User: The target is the decaheme cytochrome c MtrA from Pontibacter, and the binder is a nanobody.
Target sequence: MNQTELTELVLGLKDKGLTVAFAESCTAGMLASEFVKAKGSSDVLKGSLVVYQPSVKQKLLGVKKETLDLYTAESQQVTNEMVMGLKKALDADISIATTGLAGPGASENEEKPVGTMFVSFLYDGKAEEFREVFKGNTESIRKQLVEFIFKKLKGVLEQHYDR
Starting binder sequence: QVQLVESGGGSVQAGGSLRLSCAASGSTSSIQTFGWFRQAPGKEREGVAALLREFGITYYADSVKGRFTVSLDNAKNTVYLQMNSLKPEDTALYYCAANTGSLFGLPPPSEYDYWGQGTQVTVSA

A model of the two together, with the target as the first chain:
Amino acid sequence: MNQTELTELVLGLKDKGLTVAFAESCTAGMLASEFVKAKGSSDVLKGSLVVYQPSVKQKLLGVKKETLDLYTAESQQVTNEMVMGLKKALDADISIATTGLAGPGASENEEKPVGTMFVSFLYDGKAEEFREVFKGNTESIRKQLVEFIFKKLKGVLEQHYDR
Amino acid sequence: QVQLVESGGGSVQAGGSLRLSCAASGSTSSIQTFGWFRQAPGKEREGVAALLREFGITYYADSVKGRFTVSLDNAKNTVYLQMNSLKPEDTALYYCAANTGSLFGLPPPSEYDYWGQGTQVTVSA
């Protein structure tokens, strides 16, 4: 998604009076940083929480220790709990959470290789989950995840809110 | 540690309505997701509806959307399935299921840890 497309998305959200919040892990603030490059983002972005360590996911977003122990911090189950906690914390119209494996040295395995990303959306009484596997180096994987999230957010605006 | 008991099944003519109940007991405060499944003779058990306790988010199979409504009475720990405009193809054994995690969409049966015994719904033409 180029800068013009991102600006159209953010202005579209603004025109609908919608707010957005993020819960970030492996993107480490990149999701919010890219979002705010768009004109109008100051009226749309309610905030972003970088919950990098598993204990911070518990403390700030109420992720259960049992869920972390059973599924690891990089899982759809943890990401779903993150988005629920994010809604409670910031109460944005659209809450988005992500975890995943941007590089080696975490919970990767044959079923969950490096590049695996989990995303959860919560908006207007709806909750959706997404799982993708991106290829490339750590920087490229993070960029692809950010672009994926912005494209999904565009879909939510156009298919749900613009109807 | 969680027990689920369905009730409210029975026989009804096409176009009629039934309300199924699923009473939960035991460690019910830990449950985050409730599901309704059905199994017709000779077919696989299929997801019909699901409810997330948090924010009351619901999901429906396309075959029942607009006709069935899932709801939760937190005070009674009871999940309901209101079934309207019933059709003969809705005939099945209906099951209540639960899980302690937040499951989005209509997760398959393998994602649910707790199950009821089932209640029969029969819809005649």
């Amino acid at each position: 998604m180029n800068q013009t497309e991102l600006t159209e998305l953010v202005l579209g959200l603004k025109d609908k009076g919608l707010t957005v919040a993020f819960a970030e892990s492996c993107t480490a603030g990149m999701l919010a940083s890219e979002f705010v490059k768009a004109k109008g983002s100051s009226d749309v972005l309610k905030g972003s929480l970088v919950v990098y360590q598993p204990s911070v996911k518990q403390k700030l977003l109420g992720v259960k220790k049992e869920t972390l122990d059973l599924y690891t911090a990089e899982s759809q189950q943890v990401t779903n709990e993150m988005v629920m906690g994010l809604k409670k914390a910031l109460d944005a119209d659209i809450s988005i959470a992500t975890t995943g494996l941007a590089g080696p040295g975490a919970s990767e395995n044959e079923e969950k290789p490096v590049g695996t990303m989990f995303v959860s959306f919560l908006y207007d009484g709806k909750a959706e989950e997404f799982r993708e596997v991106f290829k490339g180096n750590t920087e490229s994987i993070r960029k692809q995840l950010v672009e994926f999230i912005f494209k999904k957010l565009k879909g939510v605006l156009e298919q749900h809110y613009d109807r | 540690q969680v027990q689920l008991v369905e009730s409210g099944g029975g026989s009804v003519q096409a176009g009629g309505s039934l309300r199924l109940s699923c009473a939960a007991s035991g460690s019910t405060s830990s449950i985050q997701t409730f599901g309704w499944f059905r199994q017709a003779p000779g077919k696989e058990r299929e997801g019909v509806a699901a409810l997330l306790r948090e924010f009351g988010i619901t999901y429906y199979a396309d075959s029942v959307k607009g006709r069935f409504t899932v709801s939760l009475d937190n005070a009674k720990n009871t999940v309901y399935l209101q079934m309207n405009s019933l059709k003969p193809e809705d005939t099945a054994l209906y099951y209540c299921a639960a899980n302690t995690g937040s499951l989005f969409g209509l997760p398959p049966p393998s994602e649910y840890d707790y199950w009821g015994q089932g209640t029969q719904v029969t819809v005649s033409a």
The structures are predicted, and every verdict on binding is computed from the interfaces in them, not measured.
Numbering each chain straight through, the first candidate is F55L+I57L. Both residues sit in the binder's second loop, CDR2. F55 packs against the target's M84, K87, K88 and L122, and I57 against its G125, K126 and A127. If F55L+I57L were the only difference from the baseline, would predicted binding stay the same?

Expert: No, it is predicted to decrease by a large margin, so the baseline stays as it is. L55 keeps only M84 and L57 only A127. Binder residues N99 and T100 gain hydrogen bonds to the target's Y71, but that doesn't rescue the candidate. Leucine lacks phenylalanine's flat ring, which may explain the thinner contact at 55. The two edits can't be separated here.

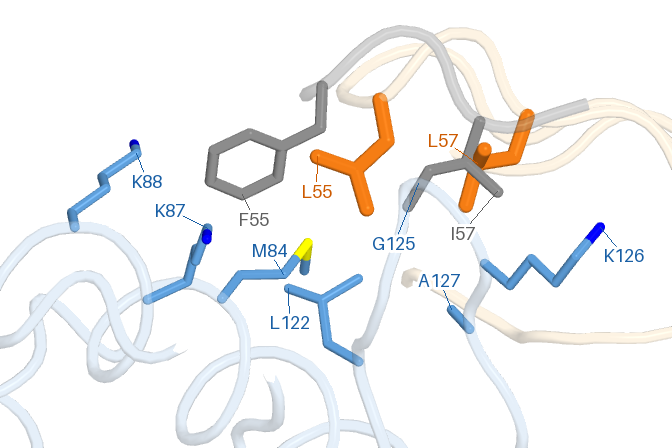
F55L+I57L in close-up, with the old side chains gray, the new ones orange and the target's residues, including M84, L122 and A127, blue. The close-ups each come from a single predicted structure, whose polar contacts are dashed; the text goes by what most predictions agree on, which may be fewer bonds.

User: Next is Y59T+F104G. Y59, in CDR2, uses its side chain to hydrogen-bond the backbone of the target's A127. F104, in the third loop, CDR3, packs on the target's N80, V83, M84, A127, E128 and E129. Claim: this candidate and the baseline are predicted to bind about equally. True or false?

Expert: False; the candidate is predicted to bind much worse, and the baseline stands. The model can't place it reliably, so there are no new contacts to read. Glycine has no side chain to replace a large aromatic ring, a likely part of the loss, though Y59T may contribute too.

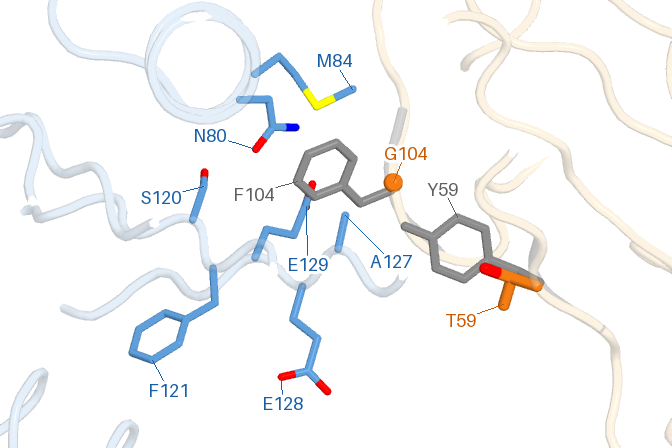
Y59T+F104G laid onto the earlier design's pose, near target residues N80, M84, A127 and E129.

User: Now I57F alone. I57 still lies against the target's G125, K126 and A127. Is the I57F version predicted to be a better binder than the baseline?

Expert: No, it's predicted to be a much poorer one, and the baseline is kept. F57 reaches L122, G125 and A127 but no longer K126, and the binder's T100 loses its backbone hydrogen bond to the target's K64. Since this edit stands alone, the drop belongs to it. The larger ring is probably too bulky for this spot, even though it finds contacts of its own.

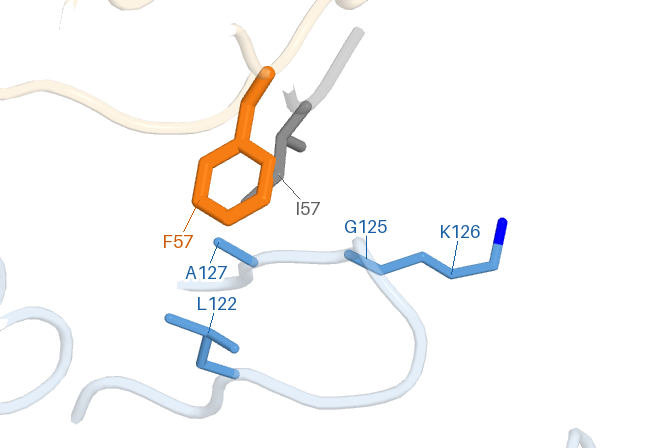
I57F in close-up, with target residues L122, G125, K126 and A127.

User: The next candidate is F55Y+I57V+F104L. It changes the aromatic ring over M84, K87, K88 and L122, the isoleucine by G125, K126 and A127, and the CDR3 phenylalanine that spans N80, V83, M84, A127, E128 and E129. With only these edits made, would predicted binding hold steady?

Expert: No, a large decrease is predicted, and the baseline is unchanged. The pose is too uncertain to give contacts. Two of the three edits trim a greasy side chain, so lost packing is a reasonable suspicion, but this candidate can't say which edit matters most.

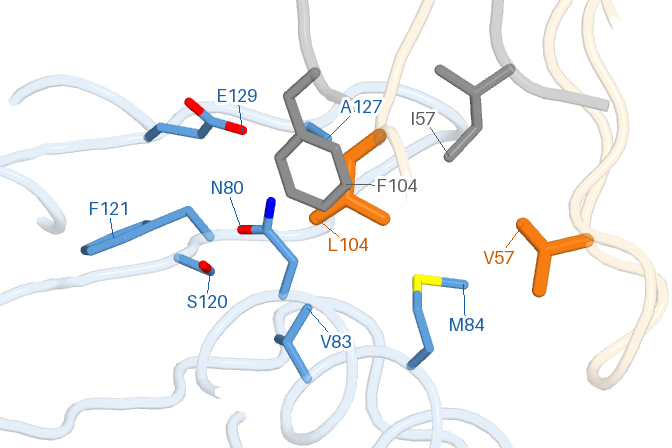
I57V and F104L in close-up, with target residues including N80, V83, M84 and A127.

User: F55Y returns in F55Y+S102G. F55 has the same four target neighbours as before, while S102, in CDR3, hydrogen-bonds the target's N80 through its own backbone. True or false: the candidate and the baseline are predicted to bind equally well?

Expert: True, about equally, so nothing is carried forward. Y55 still packs on M84, K87 and L122, and its side chain adds a hydrogen bond to M84's backbone. G102 keeps the backbone bond to N80. Tyrosine retains the aromatic ring and glycine retains the backbone, which probably explains why so little changes.

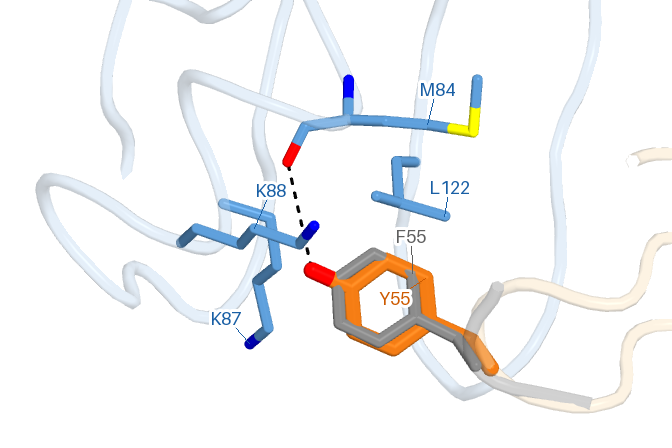
F55Y in close-up, with target residues M84, K87, K88 and L122.

User: What about Y59F+S102I? Y59 gives a side-chain hydrogen bond to A127's backbone, and S102 a backbone one to N80. Does this make a better predicted binder than the baseline?

Expert: No, the two are predicted to be on par, and the baseline remains. F59 loses the hydrogen bond but packs on A127. I102 loses the bond to N80 but packs on the target's E81 and M84. Nonpolar contact may be making up for the lost polar contact at both positions.

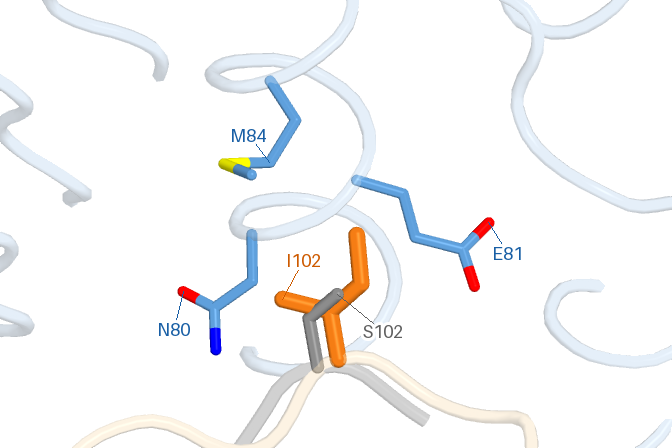
S102I in close-up, with target residues N80, E81 and M84.

User: Then I57T+Y59H+F104Y. In the baseline, I57 packs beside G125, K126 and A127, Y59 bonds to A127's backbone, and F104 covers N80, V83, M84, A127, E128 and E129. Would predicted binding be unchanged if these were the only differences?

Expert: No, it would fall sharply by this prediction, and the baseline stays. No dependable pose comes out, so the contacts can't explain the result. All three edits bring in or rearrange polar groups in a largely greasy patch, which may be costly, but the blame can't be divided among them.

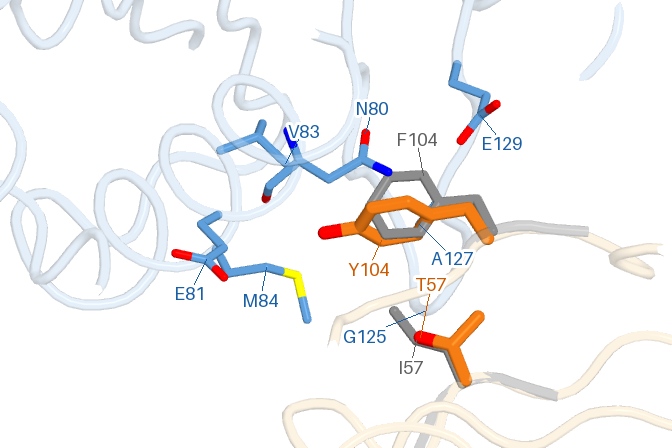
I57T and F104Y laid onto the earlier design's pose, near target residues including N80, V83, M84 and A127.

User: The next candidate is L52W+F55K, both in CDR2. L52 makes only marginal contact with the target's A127, while F55 packs on M84, K87, K88 and L122. Claim: it matches the baseline in predicted binding. True or false?

Expert: False; it is predicted to bind much worse, and the baseline holds. The placement is again too unsure to read. K55 would put a positive charge near the target's K87 and K88, so repulsion is a likely factor, though the bulky W52 could also do harm.

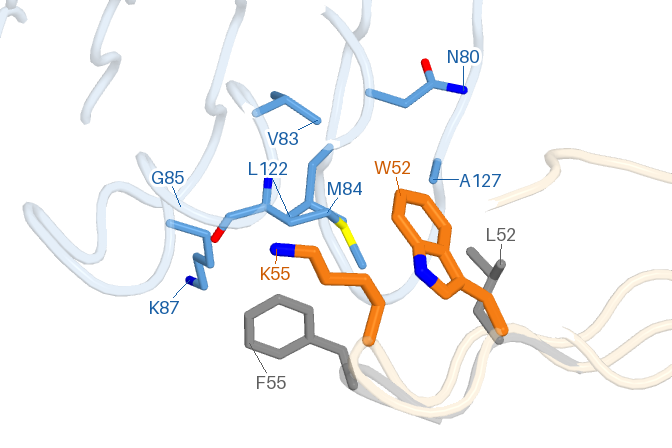
L52W+F55K laid onto the earlier design's pose, near target residues including M84, K87, L122 and A127.

User: Consider T33F+G101Y+S102A. T33, in the first loop, CDR1, and G101, in CDR3, have no steady contact with the target. S102 makes its backbone hydrogen bond to N80. Is this candidate predicted to be the better binder?

Expert: Yes, it's predicted to be better, and all three edits join the baseline. Y101 packs on the target's Y71 and Q77 and hydrogen-bonds Y71. A102 keeps the backbone bond to N80 and also packs on M84. F33 still has no steady contact. The new aromatic side chain at 101 is the likeliest contributor, but the edits weren't tested apart.

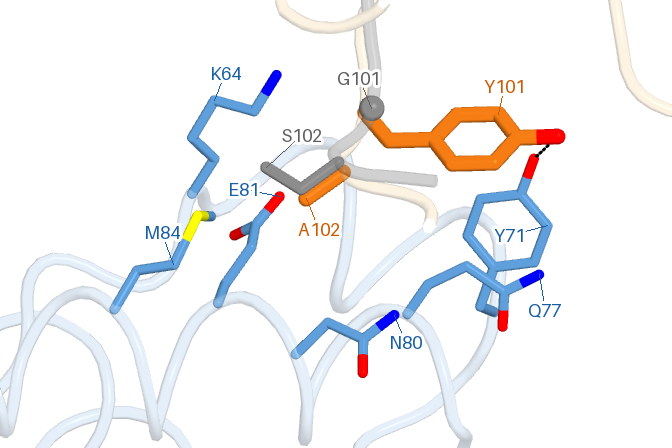
G101Y+S102A in close-up, with target residues including Y71, Q77, N80 and M84.

User: From that new baseline comes F55W+Y59E+Y101E. F55 now packs on M84, K87 and L122, Y59 bonds to A127's backbone, and Y101 has its contacts with Y71 and Q77. Would predicted binding stay level?

Expert: No, it is expected to decrease greatly, so the baseline doesn't move. There is no trustworthy pose to examine. Replacing two tyrosines with charged glutamates removes two aromatic rings, a plausible cause, but the share due to F55W is unknown.

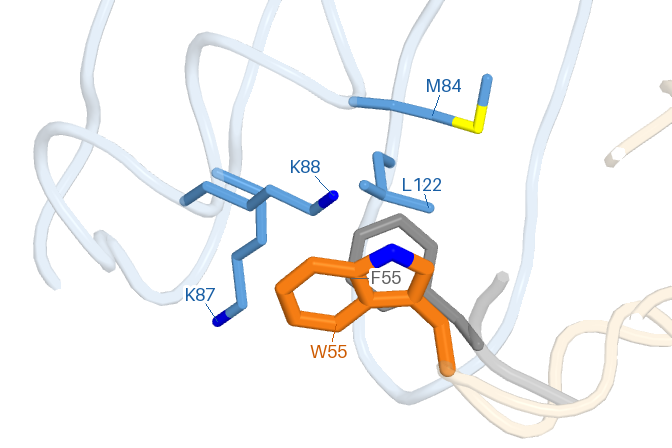
F55W in close-up, with target residues M84, K87, K88 and L122.

User: Next, E54D+F55M+F104L. E54, in CDR2, packs on the target's M84 and K88 and forms a salt bridge with K88. F55 packs on M84, K87 and L122. F104 packs on N80, V83, A127, E128 and E129, with a backbone hydrogen bond to E129. True or false: predicted binding is about equal to the baseline's?

Expert: False; the candidate is predicted to be much worse, and the baseline is retained. Its contacts can't be read with any confidence. Aspartate keeps the negative charge on a shorter side chain, while the other two edits swap aromatic rings for flexible chains. Losing those rings may be the larger problem, but this candidate doesn't isolate it.

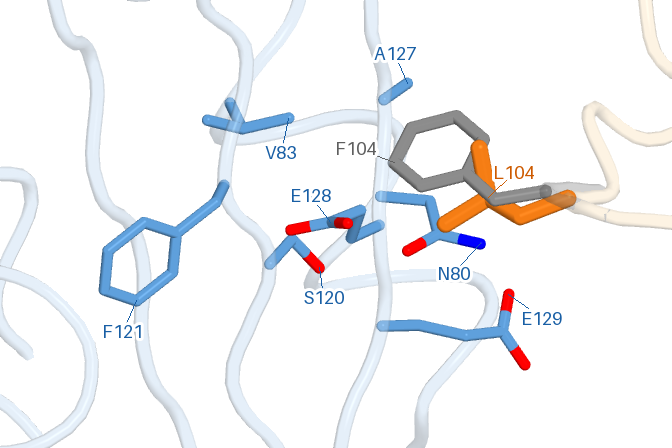
F104L laid onto the earlier design's pose, near target residues including N80, V83, A127 and E129.

User: L103P is a single edit in CDR3. L103 only grazes the target's N80 and E129. Does the proline version come out as the better predicted binder?

Expert: Yes, it's the better binder by prediction, and L103P is carried forward. P103 itself touches the target no more than L103 did. The neighbouring F104 gains packing on M84 and S120, while Y101 loses its hydrogen bond to Y71 and keeps its packing. Proline stiffens a backbone, which may help present F104, but the contacts don't prove it.

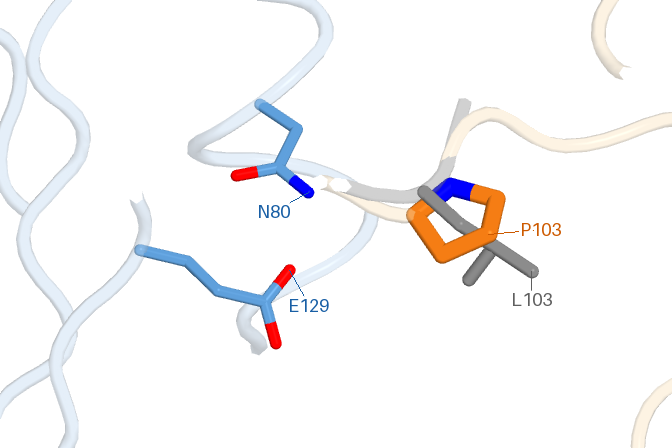
L103P in close-up, with target residues N80 and E129.

User: Now F104L by itself. F104 currently packs on N80, V83, M84, S120, A127, E128 and E129, and its backbone hydrogen-bonds E129. With that one change, does predicted binding stay the same?

Expert: No, a large drop is predicted, and the baseline keeps F104. L104 still packs on N80, A127, E128 and E129 and keeps the backbone bond, but it loses V83, M84 and S120. This time the loss belongs to one edit. Leucine is probably too small, and lacks the ring, to fill the same space.

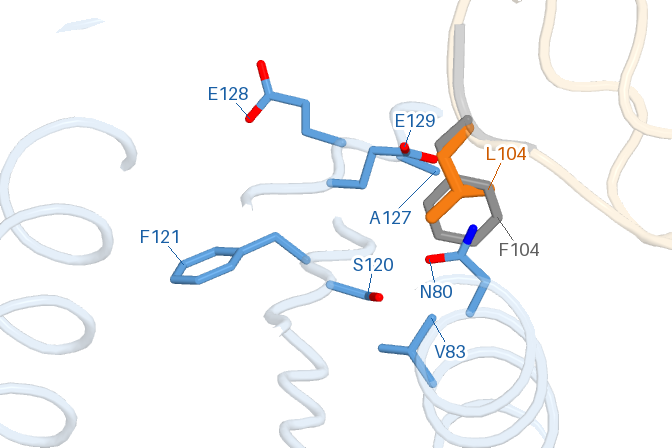
F104L in close-up, with target residues including N80, V83, S120, A127 and E129.

User: The next candidate is G105R+D113Q. Both residues are in CDR3, and neither has a steady contact with the target. Claim: it and the baseline are predicted to bind equally. True or false?

Expert: False; the candidate is predicted to bind better, and both edits enter the baseline. R105 packs on the target's E129 and forms a salt bridge with it. Q113 still makes no steady contact, and A102 gives up its packing on M84. Opposite charges meeting at 105 are the likely reason, although D113Q's share isn't isolated.

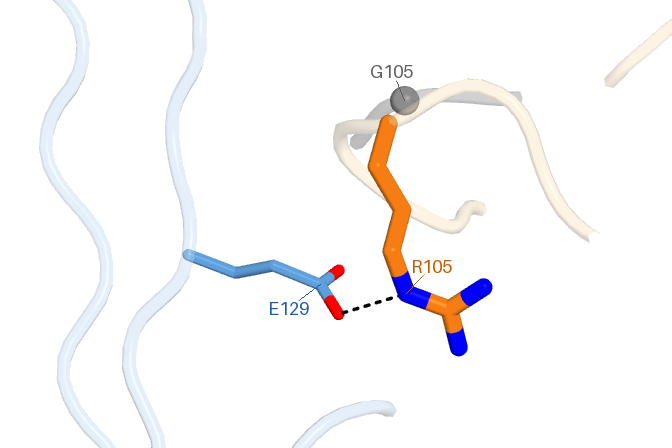
G105R in close-up, with target residue E129.

User: What of F55N+A102S? F55 packs on M84, K87 and L122, and A102 hydrogen-bonds N80 through its backbone. Is this version predicted to beat the baseline?

Expert: No, it's predicted to be a far poorer binder, and the baseline stands. N55 has no steady contact with the target, while S102 keeps the backbone bond to N80. The whole pose shifts, and the binder's Q32 loses its hydrogen bond to the target's E81. Swapping a greasy ring for a small polar group at 55 is the likely culprit, though the edits came together.

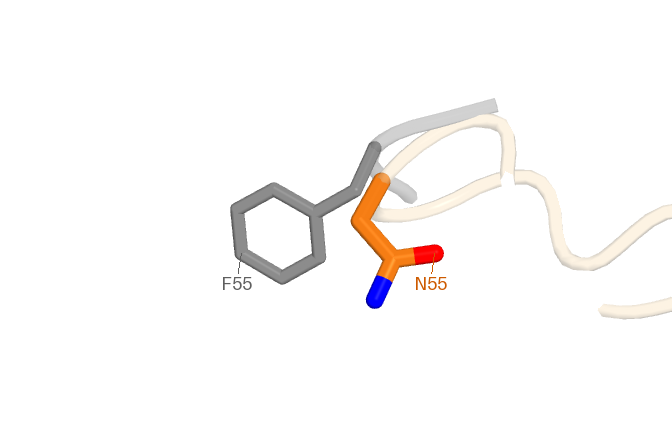
F55N in close-up, with the old binder laid onto the new pose and no target residue near enough to be drawn.

User: Then L52F+Y101W. L52 now packs on M84, and Y101 on Y71 and Q77. Should predicted binding hold if only these two change?

Expert: No, it is predicted to decrease, plainly but not drastically, and the baseline is kept. F52 packs on M84 and A127, and W101 packs on Y71 and Q77 with a hydrogen bond to Y71. Yet Q32 loses its bond to E81, and F104 its packing on M84. The extra bulk may disturb these neighbours, but which edit does so is unclear.

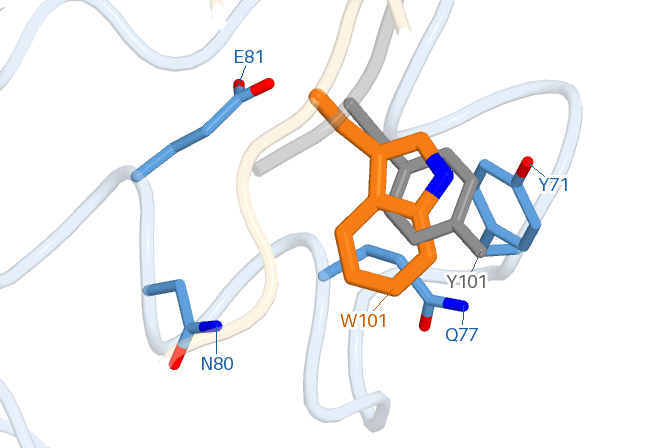
Y101W in close-up, with target residues Y71, Q77, N80 and E81.

User: Q113R is another single edit. Q113 has no steady contact with the target. True or false: predicted binding is about the same as the baseline's?

Expert: True, about equally, so Q113 stays. R113 makes no steady contact either. A residue that doesn't engage the target probably has little direct influence, even when its charge changes.

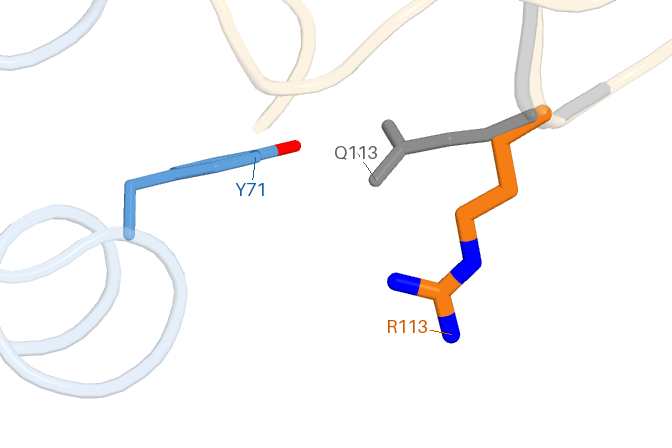
Q113R in close-up, with target residue Y71.

User: Next comes Q32N+F104I+R105I. Q32, in CDR1, hydrogen-bonds E81. F104 packs on N80, V83, M84, S120, A127, E128 and E129, with its backbone bonded to E129, and R105 has its salt bridge with E129. Is this predicted to be a better binder?

Expert: No, it's predicted to be much poorer, and the baseline is unchanged. The pose can't be trusted, so no contacts can be compared. The candidate gives up both an aromatic ring and a positive charge facing E129, and either loss could weaken the interface.

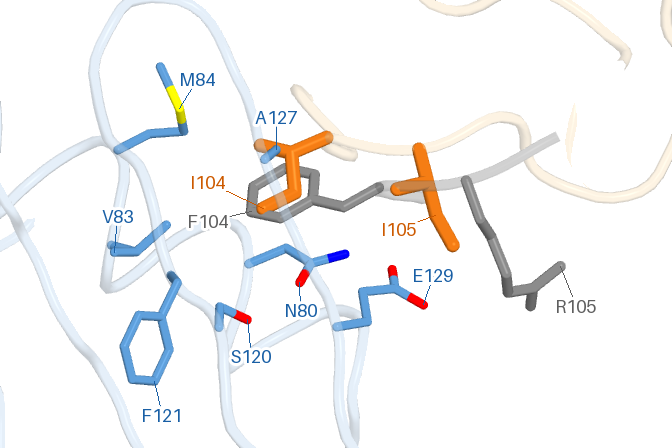
F104I+R105I in close-up, with target residues including N80, V83, M84, A127 and E129.

User: Which design is best overall, and what does this target want from a binder?

Expert: The best prediction is the baseline after G105R+D113Q. It carries T33F, G101Y, S102A, L103P, G105R and D113Q, and is predicted to bind far better than the start.
Final binder sequence: QVQLVESGGGSVQAGGSLRLSCAASGSTSSIQFFGWFRQAPGKEREGVAALLREFGITYYADSVKGRFTVSLDNAKNTVYLQMNSLKPEDTALYYCAANTYAPFRLPPPSEYQYWGQGTQVTVSA

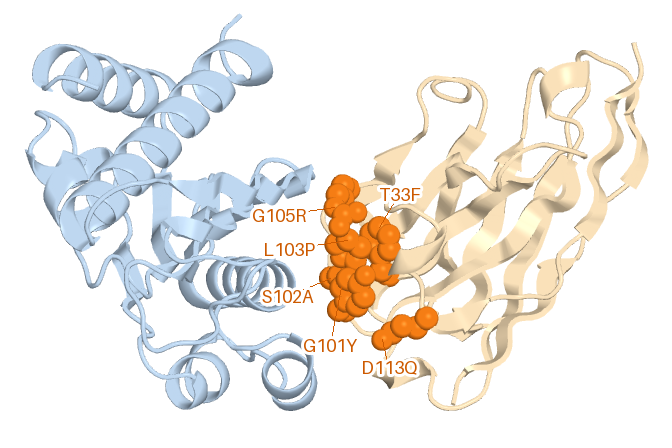
The whole final complex, with the target pale blue, the binder pale orange and the side chains that differ from the start shown as orange spheres.

The predictions favor a greasy, aromatic core with charges placed at its edges. F104 is the clearest anchor: leucine alone costs a great deal, and every candidate that changes F104 does much worse. At 55, keep an aromatic ring over M84, K87 and L122. Tyrosine is tolerated in one pairing, while the candidates with leucine, methionine, lysine or asparagine all fall, though always alongside other edits. At 57, isoleucine suits the space by G125, K126 and A127, and phenylalanine alone is clearly unfavorable.

Around that core, E54 matches K88 and R105 matches E129, so charges opposite to the target's are the sensible choice. Y101 adds aromatic packing on Y71 and Q77. Position 59 seems to accept tyrosine or phenylalanine, so its hydrogen bond looks dispensable. Position 102 is forgiving, and proline at 103 helps on its own, for reasons the contacts only partly show. What to avoid is shrinking F104, enlarging I57, or putting a positive charge at 55 beside the target's lysines, although that last warning rests on a paired edit.